Designing a minibinder for the strand edge of a UspA-like protein

An exposed β-strand poses a double chemical problem. Its backbone amides and carbonyls need hydrogen-bond partners to replace water, while the side chains around it, some hydrophobic and some charged, need neighbors of suitable shape and polarity. The target here, a universal stress protein UspA-like protein, presents such a strand between helices and loops.

Target sequence: MFDVILLAVDGSKQSPFVIDLARQLAKGQASTVFVTCCIDESYALENNGDASGEIVDYPPAEEEQNTARAVVGQAVETLLQAGIRARGNLIVGPAGEALVAEAERLNASLIVIGHRQLSAFGRMMKGSVSAEVIAAASCPVMVEVRGN

Starting binder, 74 residues: NDDDDDENRRLYIFVFRKDPDGGGRVRGLPPFKSLEELEAWLRRVLDVRIIRVEEDDDYVFIFARRRSADDDDQ

Every structure and every effect on binding described here is a computational prediction, with no measurement behind it.

The binder's first strand pairs with the target's, binder L11, I13 and V15 forming backbone hydrogen bonds to target V145, V143 and V141, respectively. The binder's helix lies against target L21, Q24, L25 and the N-terminus. Each step makes substitutions in the current lead, the best design so far, and is judged against it. Substituted residues always belong to the binder.

The first step is L11→R/Y59→H. L11 lies against target V145, while Y59 touches target I134 and hydrogen-bonds to the backbone of I134 and A135. The pair is predicted to be beneficial and becomes the current lead. R11 preserves the V145 contacts, and H59 retains those with I134. Elsewhere, binder R10 gains a salt bridge to target D20, and binder R17 a hydrogen bond to the target backbone at A137. These additions may explain the gain, but neither substitution can be credited alone.

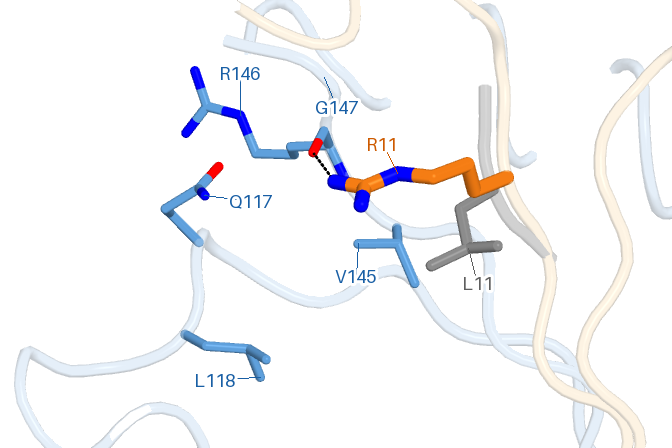
L11→R near target L118, V145 and R146, with the old side chain gray, the new one orange and target residues blue. Each close-up shows one of several predicted models, with close polar atoms joined by dashes; the discussion ignores those that don't recur across predictions.

Next comes E7→R/V45→T. E7 sits in a loop with no lasting hold on the target, and V45, in the helix, meets target L25. The predicted effect is neutral, so the lead stands. R7 finds no partner, and T45 still reaches L25, probably because threonine resembles valine in shape. Binder R10 loses its salt bridge to target E144 at no evident net cost.

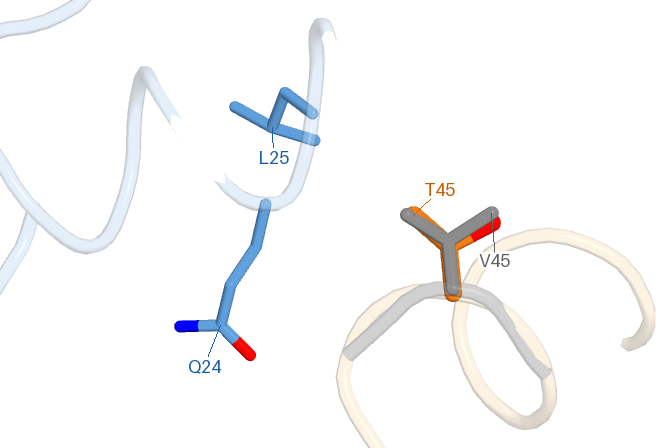
V45→T beside target Q24 and L25.

E7→L/V45→I revisits the same free loop position and the same neighbor of target L25. Predicted binding is again essentially unchanged. L7 remains unengaged and I45 keeps the L25 contact, suggesting that an extra carbon is accommodated there but adds little.

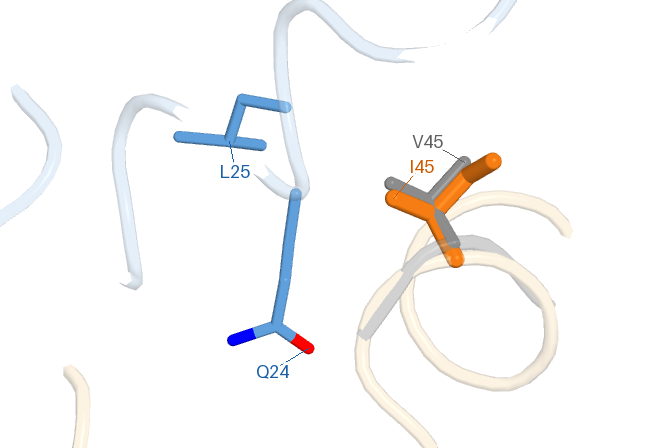
V45→I with target Q24 and L25.

In R10→Y/V15→F, the arginine being replaced bridges target D20 and E144 and touches F17, also bonding to its backbone; the valine rests against target I134. This step is expected to hurt badly. Y10 gives up the whole network for a contact with target L118. F15 reaches target M124 and V143 as well as I134, but binder F14 loses target F2 and P140. Lost charge pairing and a bulky ring disturbing the strand are both plausible causes.

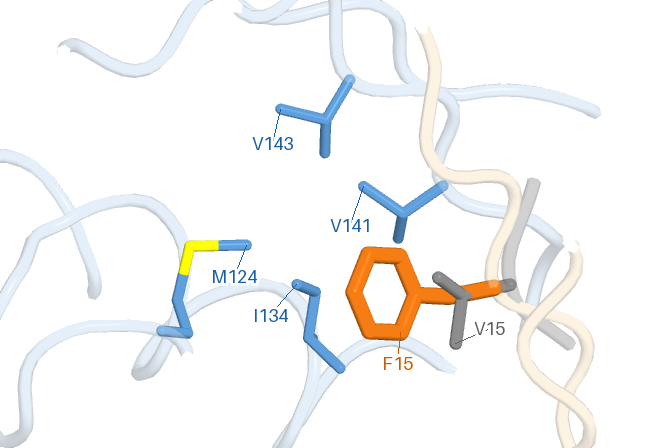
V15→F among target M124, I134, V141 and V143.

Y12→K/L46→P alters a strand tyrosine lying against target L21 and E144, and a helix leucine touching target L21, Q24, L25 and M142. The prediction is strongly deleterious. The complex can no longer be modelled reliably, so no new contacts can be assigned. Proline lacks the amide hydrogen used in helical bonding, and lysine is a poor stand-in for a ring beside L21; either could be responsible.

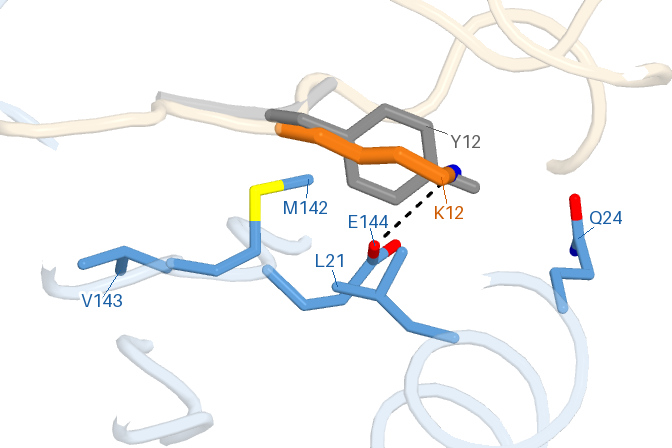
Y12→K with target L21, M142 and E144.

The step F14→Q/L29→M concerns a ring that spans target F2, P140 and M142, and a loop leucine touching P140. A large loss of binding is predicted. Q14 hydrogen-bonds to the target backbone at V141 but retains only M142 of its former neighbors, while M29 disengages. A polar amide probably suits this hydrophobic patch poorly, although the loop change may contribute.

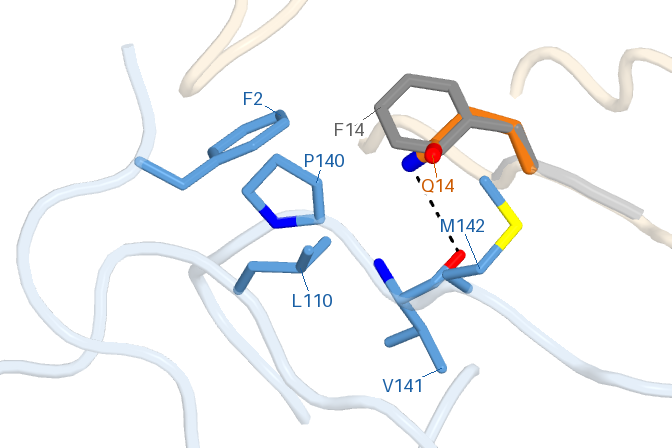
F14→Q near target F2, P140, V141 and M142.

F14→L/R66→K replaces the same ring, along with a third-strand arginine that hydrogen-bonds to target Q24. This combination is predicted to be neutral and is not retained. L14 touches only M142, K66 merely grazes Q24, and binder P31 now meets target F2. Since leucine loses the same neighbors as glutamine, hydrophobic character may matter more at position 14 than the ring's reach.

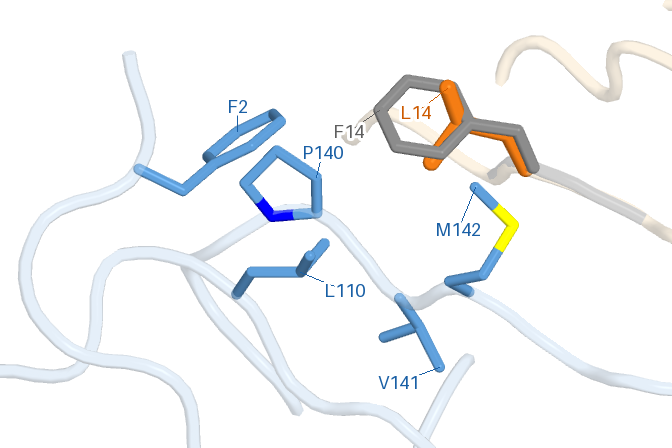
F14→L near target F2, P140 and M142.

With V15→E/F32→L, the original residues contact target I134 and M1, respectively. The substitutions are expected to hurt. E15 maintains the backbone bond to target V141 and still lies against I134, but L32 leaves the target, and binder P31 also loses M1. A carboxylate beside a hydrocarbon side chain likely pays for shedding water, and the loop's weaker hold may add to the cost.

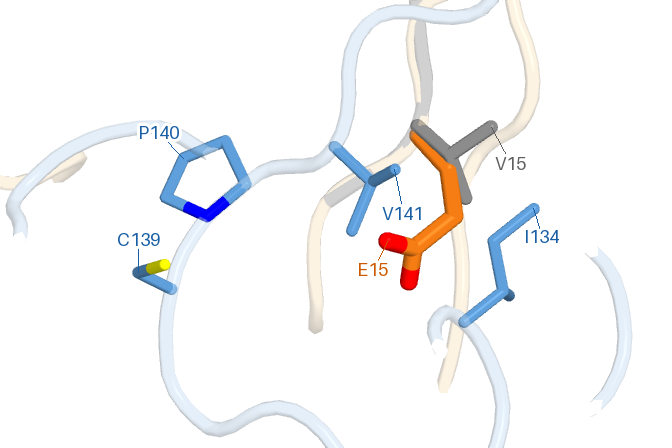
V15→E beside target I134 and V141.

V15→L/R17→N changes the neighbor of target I134 again, together with an arginine that hydrogen-bonds to the target backbone at A135 and A137. The result is predicted to be strongly deleterious. L15 contacts both I134 and V141, while N17 bonds to the backbone of target S138 instead. The bridge from binder R10 to target E144 also disappears. Asparagine may be too short to replace arginine, or position 15 may favor compact valine, a reading consistent with all three replacements.

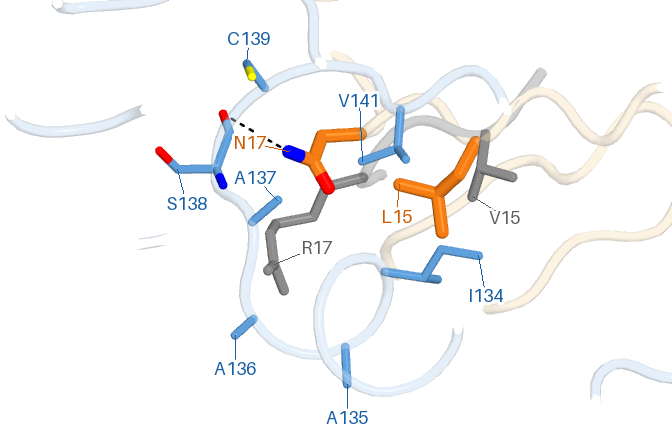
V15→L/R17→N with target I134, A135, A137, S138 and V141.

In P31→G/R49→K, the loop proline touches target M1, whereas the second-strand arginine has no persistent partner. The predicted outcome is neutral. G31 only brushes M1 and K49 stays free, so the proline's contact seems dispensable.

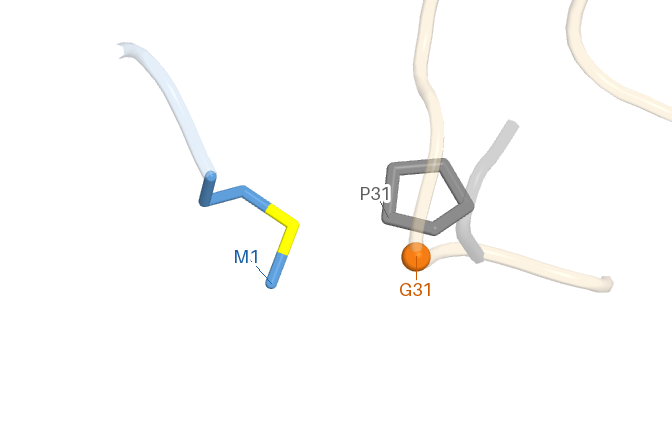
P31→G beside target M1.

F16→D/L46→M involves a ring lying against target P140 and the leucine nestled among target L21, Q24, L25 and M142. Together they are predicted to be deleterious. D16 remains beside P140, M46 keeps all its neighbors except Q24, and binder R10 loses target E144. Aspartate offers little hydrophobic surface and is a poor strand former, which makes it the likelier cause, though methionine is not tested separately.

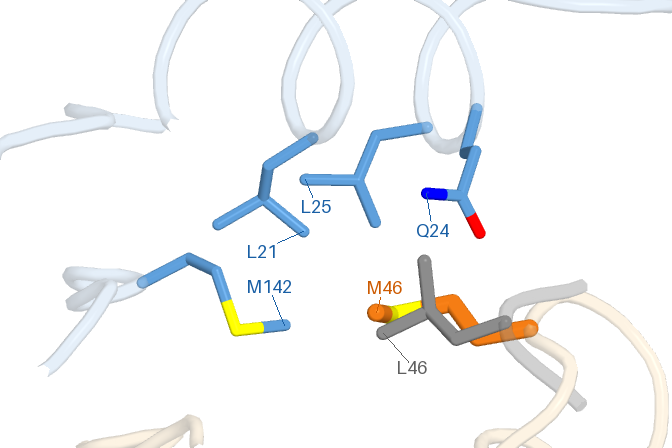
L46→M among target L21, Q24, L25 and M142.

The adjacent substitutions R11→Y/Y12→D replace the partner of target V145 and the ring against target L21 and E144. Binding is expected to suffer. Y11 preserves the V145 contacts, but D12 abandons L21 and brings a negative charge close to E144. Repulsion and lost hydrophobic contact probably outweigh a new salt bridge between binder R66 and E144, especially as binder R10 also loses target D20.

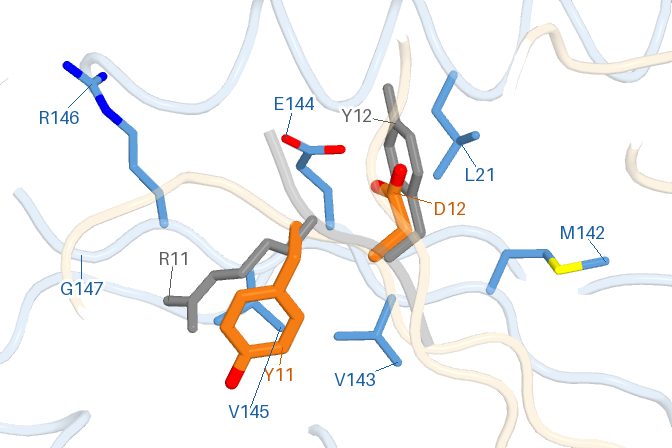
R11→Y/Y12→D with target L21, E144 and V145.

Y12→W/L29→F changes that same tyrosine and the loop leucine next to target P140. The step is predicted to be neutral, leaving the lead in place. W12 keeps L21 and E144 and adds a hydrogen bond to the latter; F29 reaches target F2 as well as P140. Binder R66 loses its bond to target Q24. Position 12 appears to accept another aromatic residue, but the added contacts bring no net advantage.

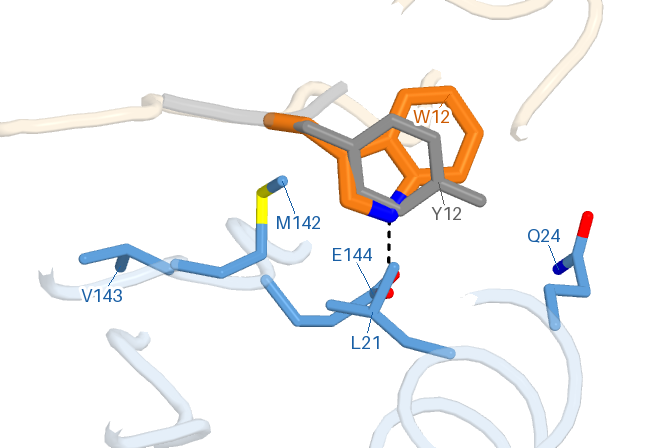
Y12→W near target L21 and E144.

F14→I/R27→V exchanges the ring over target F2, P140 and M142, plus a loop arginine that has no stable target contact in the current lead. The pair is expected to help, and it is carried forward as the new lead. I14 touches only M142, V27 skims target S138 and P140, and binder L29 and R66 lose their contacts. The contacts do not explain the gain. Isoleucine is hydrophobic and, being β-branched, favors strands more than leucine does, but V27 could equally be responsible.

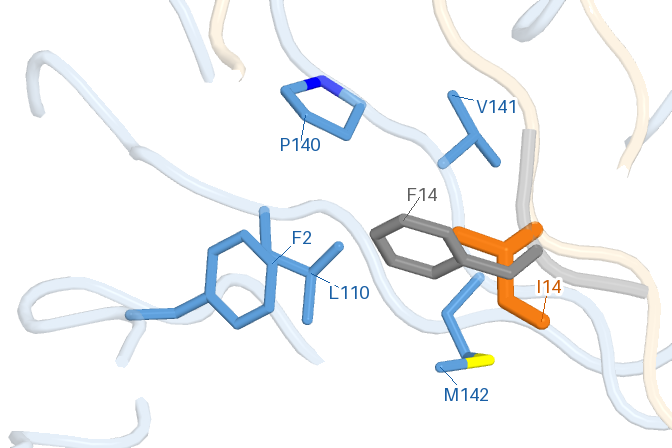
F14→I near target F2, P140 and M142.

In G28→A/R52→Y, both original residues are peripheral, the glycine grazing target P140 and the arginine target F121 and G122. The change is predicted to be deleterious. Neither replacement holds a target contact. Such faint losses hardly account for the result; the loop may need a backbone geometry that glycine adopts more easily.

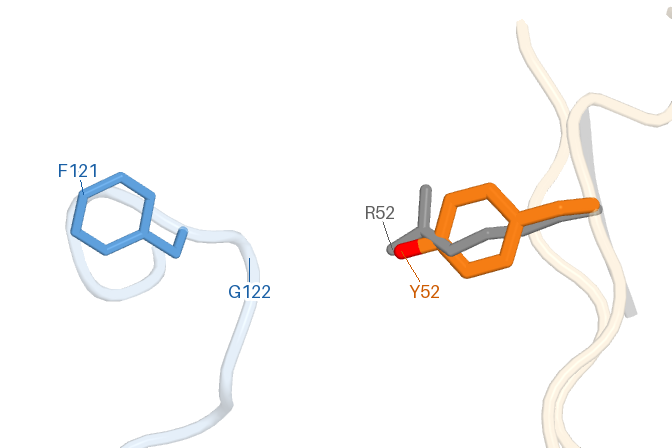
R52→Y near target F121 and G122.

R49→K/F63→Y pairs the unengaged arginine with a third-strand ring that only just reaches target G122. No appreciable change in binding is predicted. K49 stays free and Y63 is equally marginal, as befits conservative substitutions at the rim.

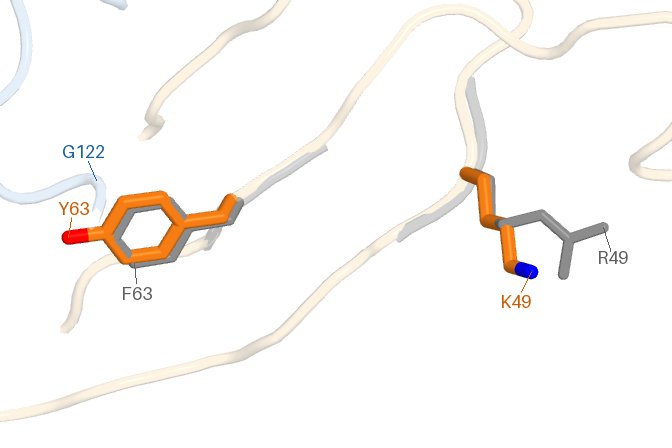
F63→Y/R49→K with target G122.

R10→E/V45→E replaces the valine against target L25 and the arginine that engages target F17, D20 and E144 while sitting near the like-charged R146. It is expected to hurt severely. E10 forms a salt bridge with R146 but forfeits the original network, and E45 loses L25, only brushing target Q24. One new ion pair apparently cannot compensate for placing acids near an acidic patch and a hydrophobic helix face.

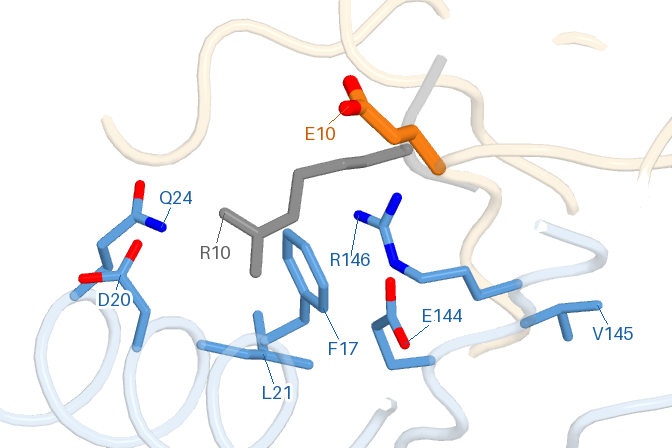
R10→E with target F17, D20, E144 and R146.

In R11→F/P31→M, the arginine now contributes only its backbone bond to target V145, and the proline touches target M1. The predicted effect is strongly deleterious. F11 keeps the bond and adds side-chain contact with V145, while M31 still meets M1. However, binder R10 loses its bond to the backbone of target F17, and binder F32 loses target F2. These indirect shifts may contribute, but the size of the penalty is not readily explained.

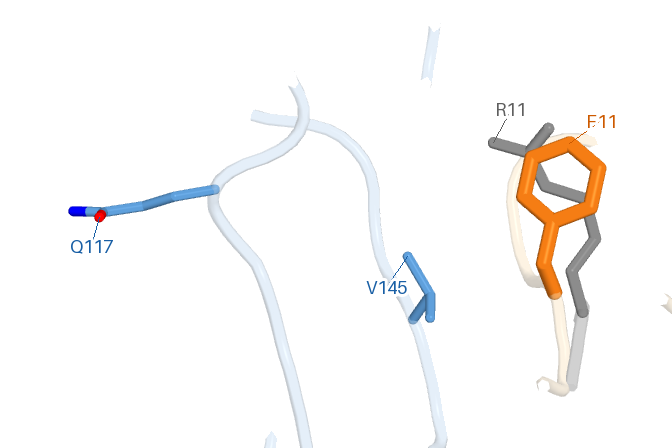
R11→F beside target Q117 and V145.

The best design overall carries L11→R/F14→I/R27→V/Y59→H. It is predicted to bind better than the starting design, with a confidently modelled interface.

Final sequence: NDDDDDENRRRYIIVFRKDPDGGGRVVGLPPFKSLEELEAWLRRVLDVRIIRVEEDDDHVFIFARRRSADDDDQ

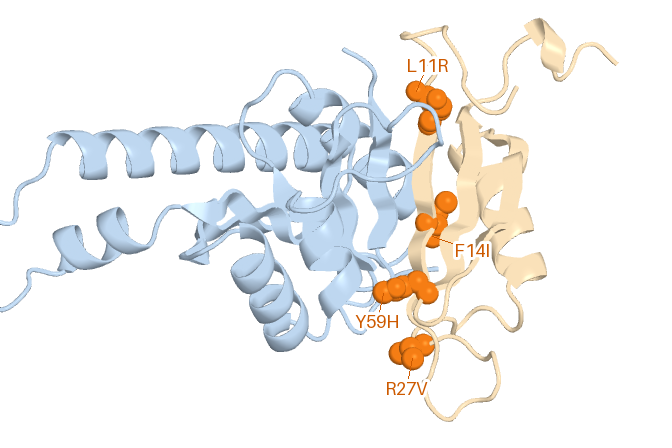
The final complex, with the target pale blue, the binder pale orange and side chains that differ from the start as orange spheres.

Because substitutions come in pairs, preferences at single positions remain inferences. The predictions favor a binder strand whose positions 11, 13 and 15 pair with target V145, V143 and V141. Along it, they favor arginine at 10 for target D20 and E144, an aromatic residue at 12 for L21 and E144, a hydrophobic residue such as isoleucine at 14 for M142, compact valine at 15 for I134, and phenylalanine at 16 for P140. Around the strand, the preferred design has a small uncharged residue at 45 and leucine at 46 against the target helix bearing L21 and L25, aromatic residues at 32 and 41 by target F2, and histidine at 59 by I134. Arginine at 17 and glycine at 28 are best retained.

The predictions disfavor acids at binder positions 10, 12, 15, 16 and 45, aromatic rings at 11, glutamine at 14, larger side chains at 15 and proline at 46. Added contacts are expected to count for little when they come at the expense of the R10 network or the hydrophobic fit beside the paired strands.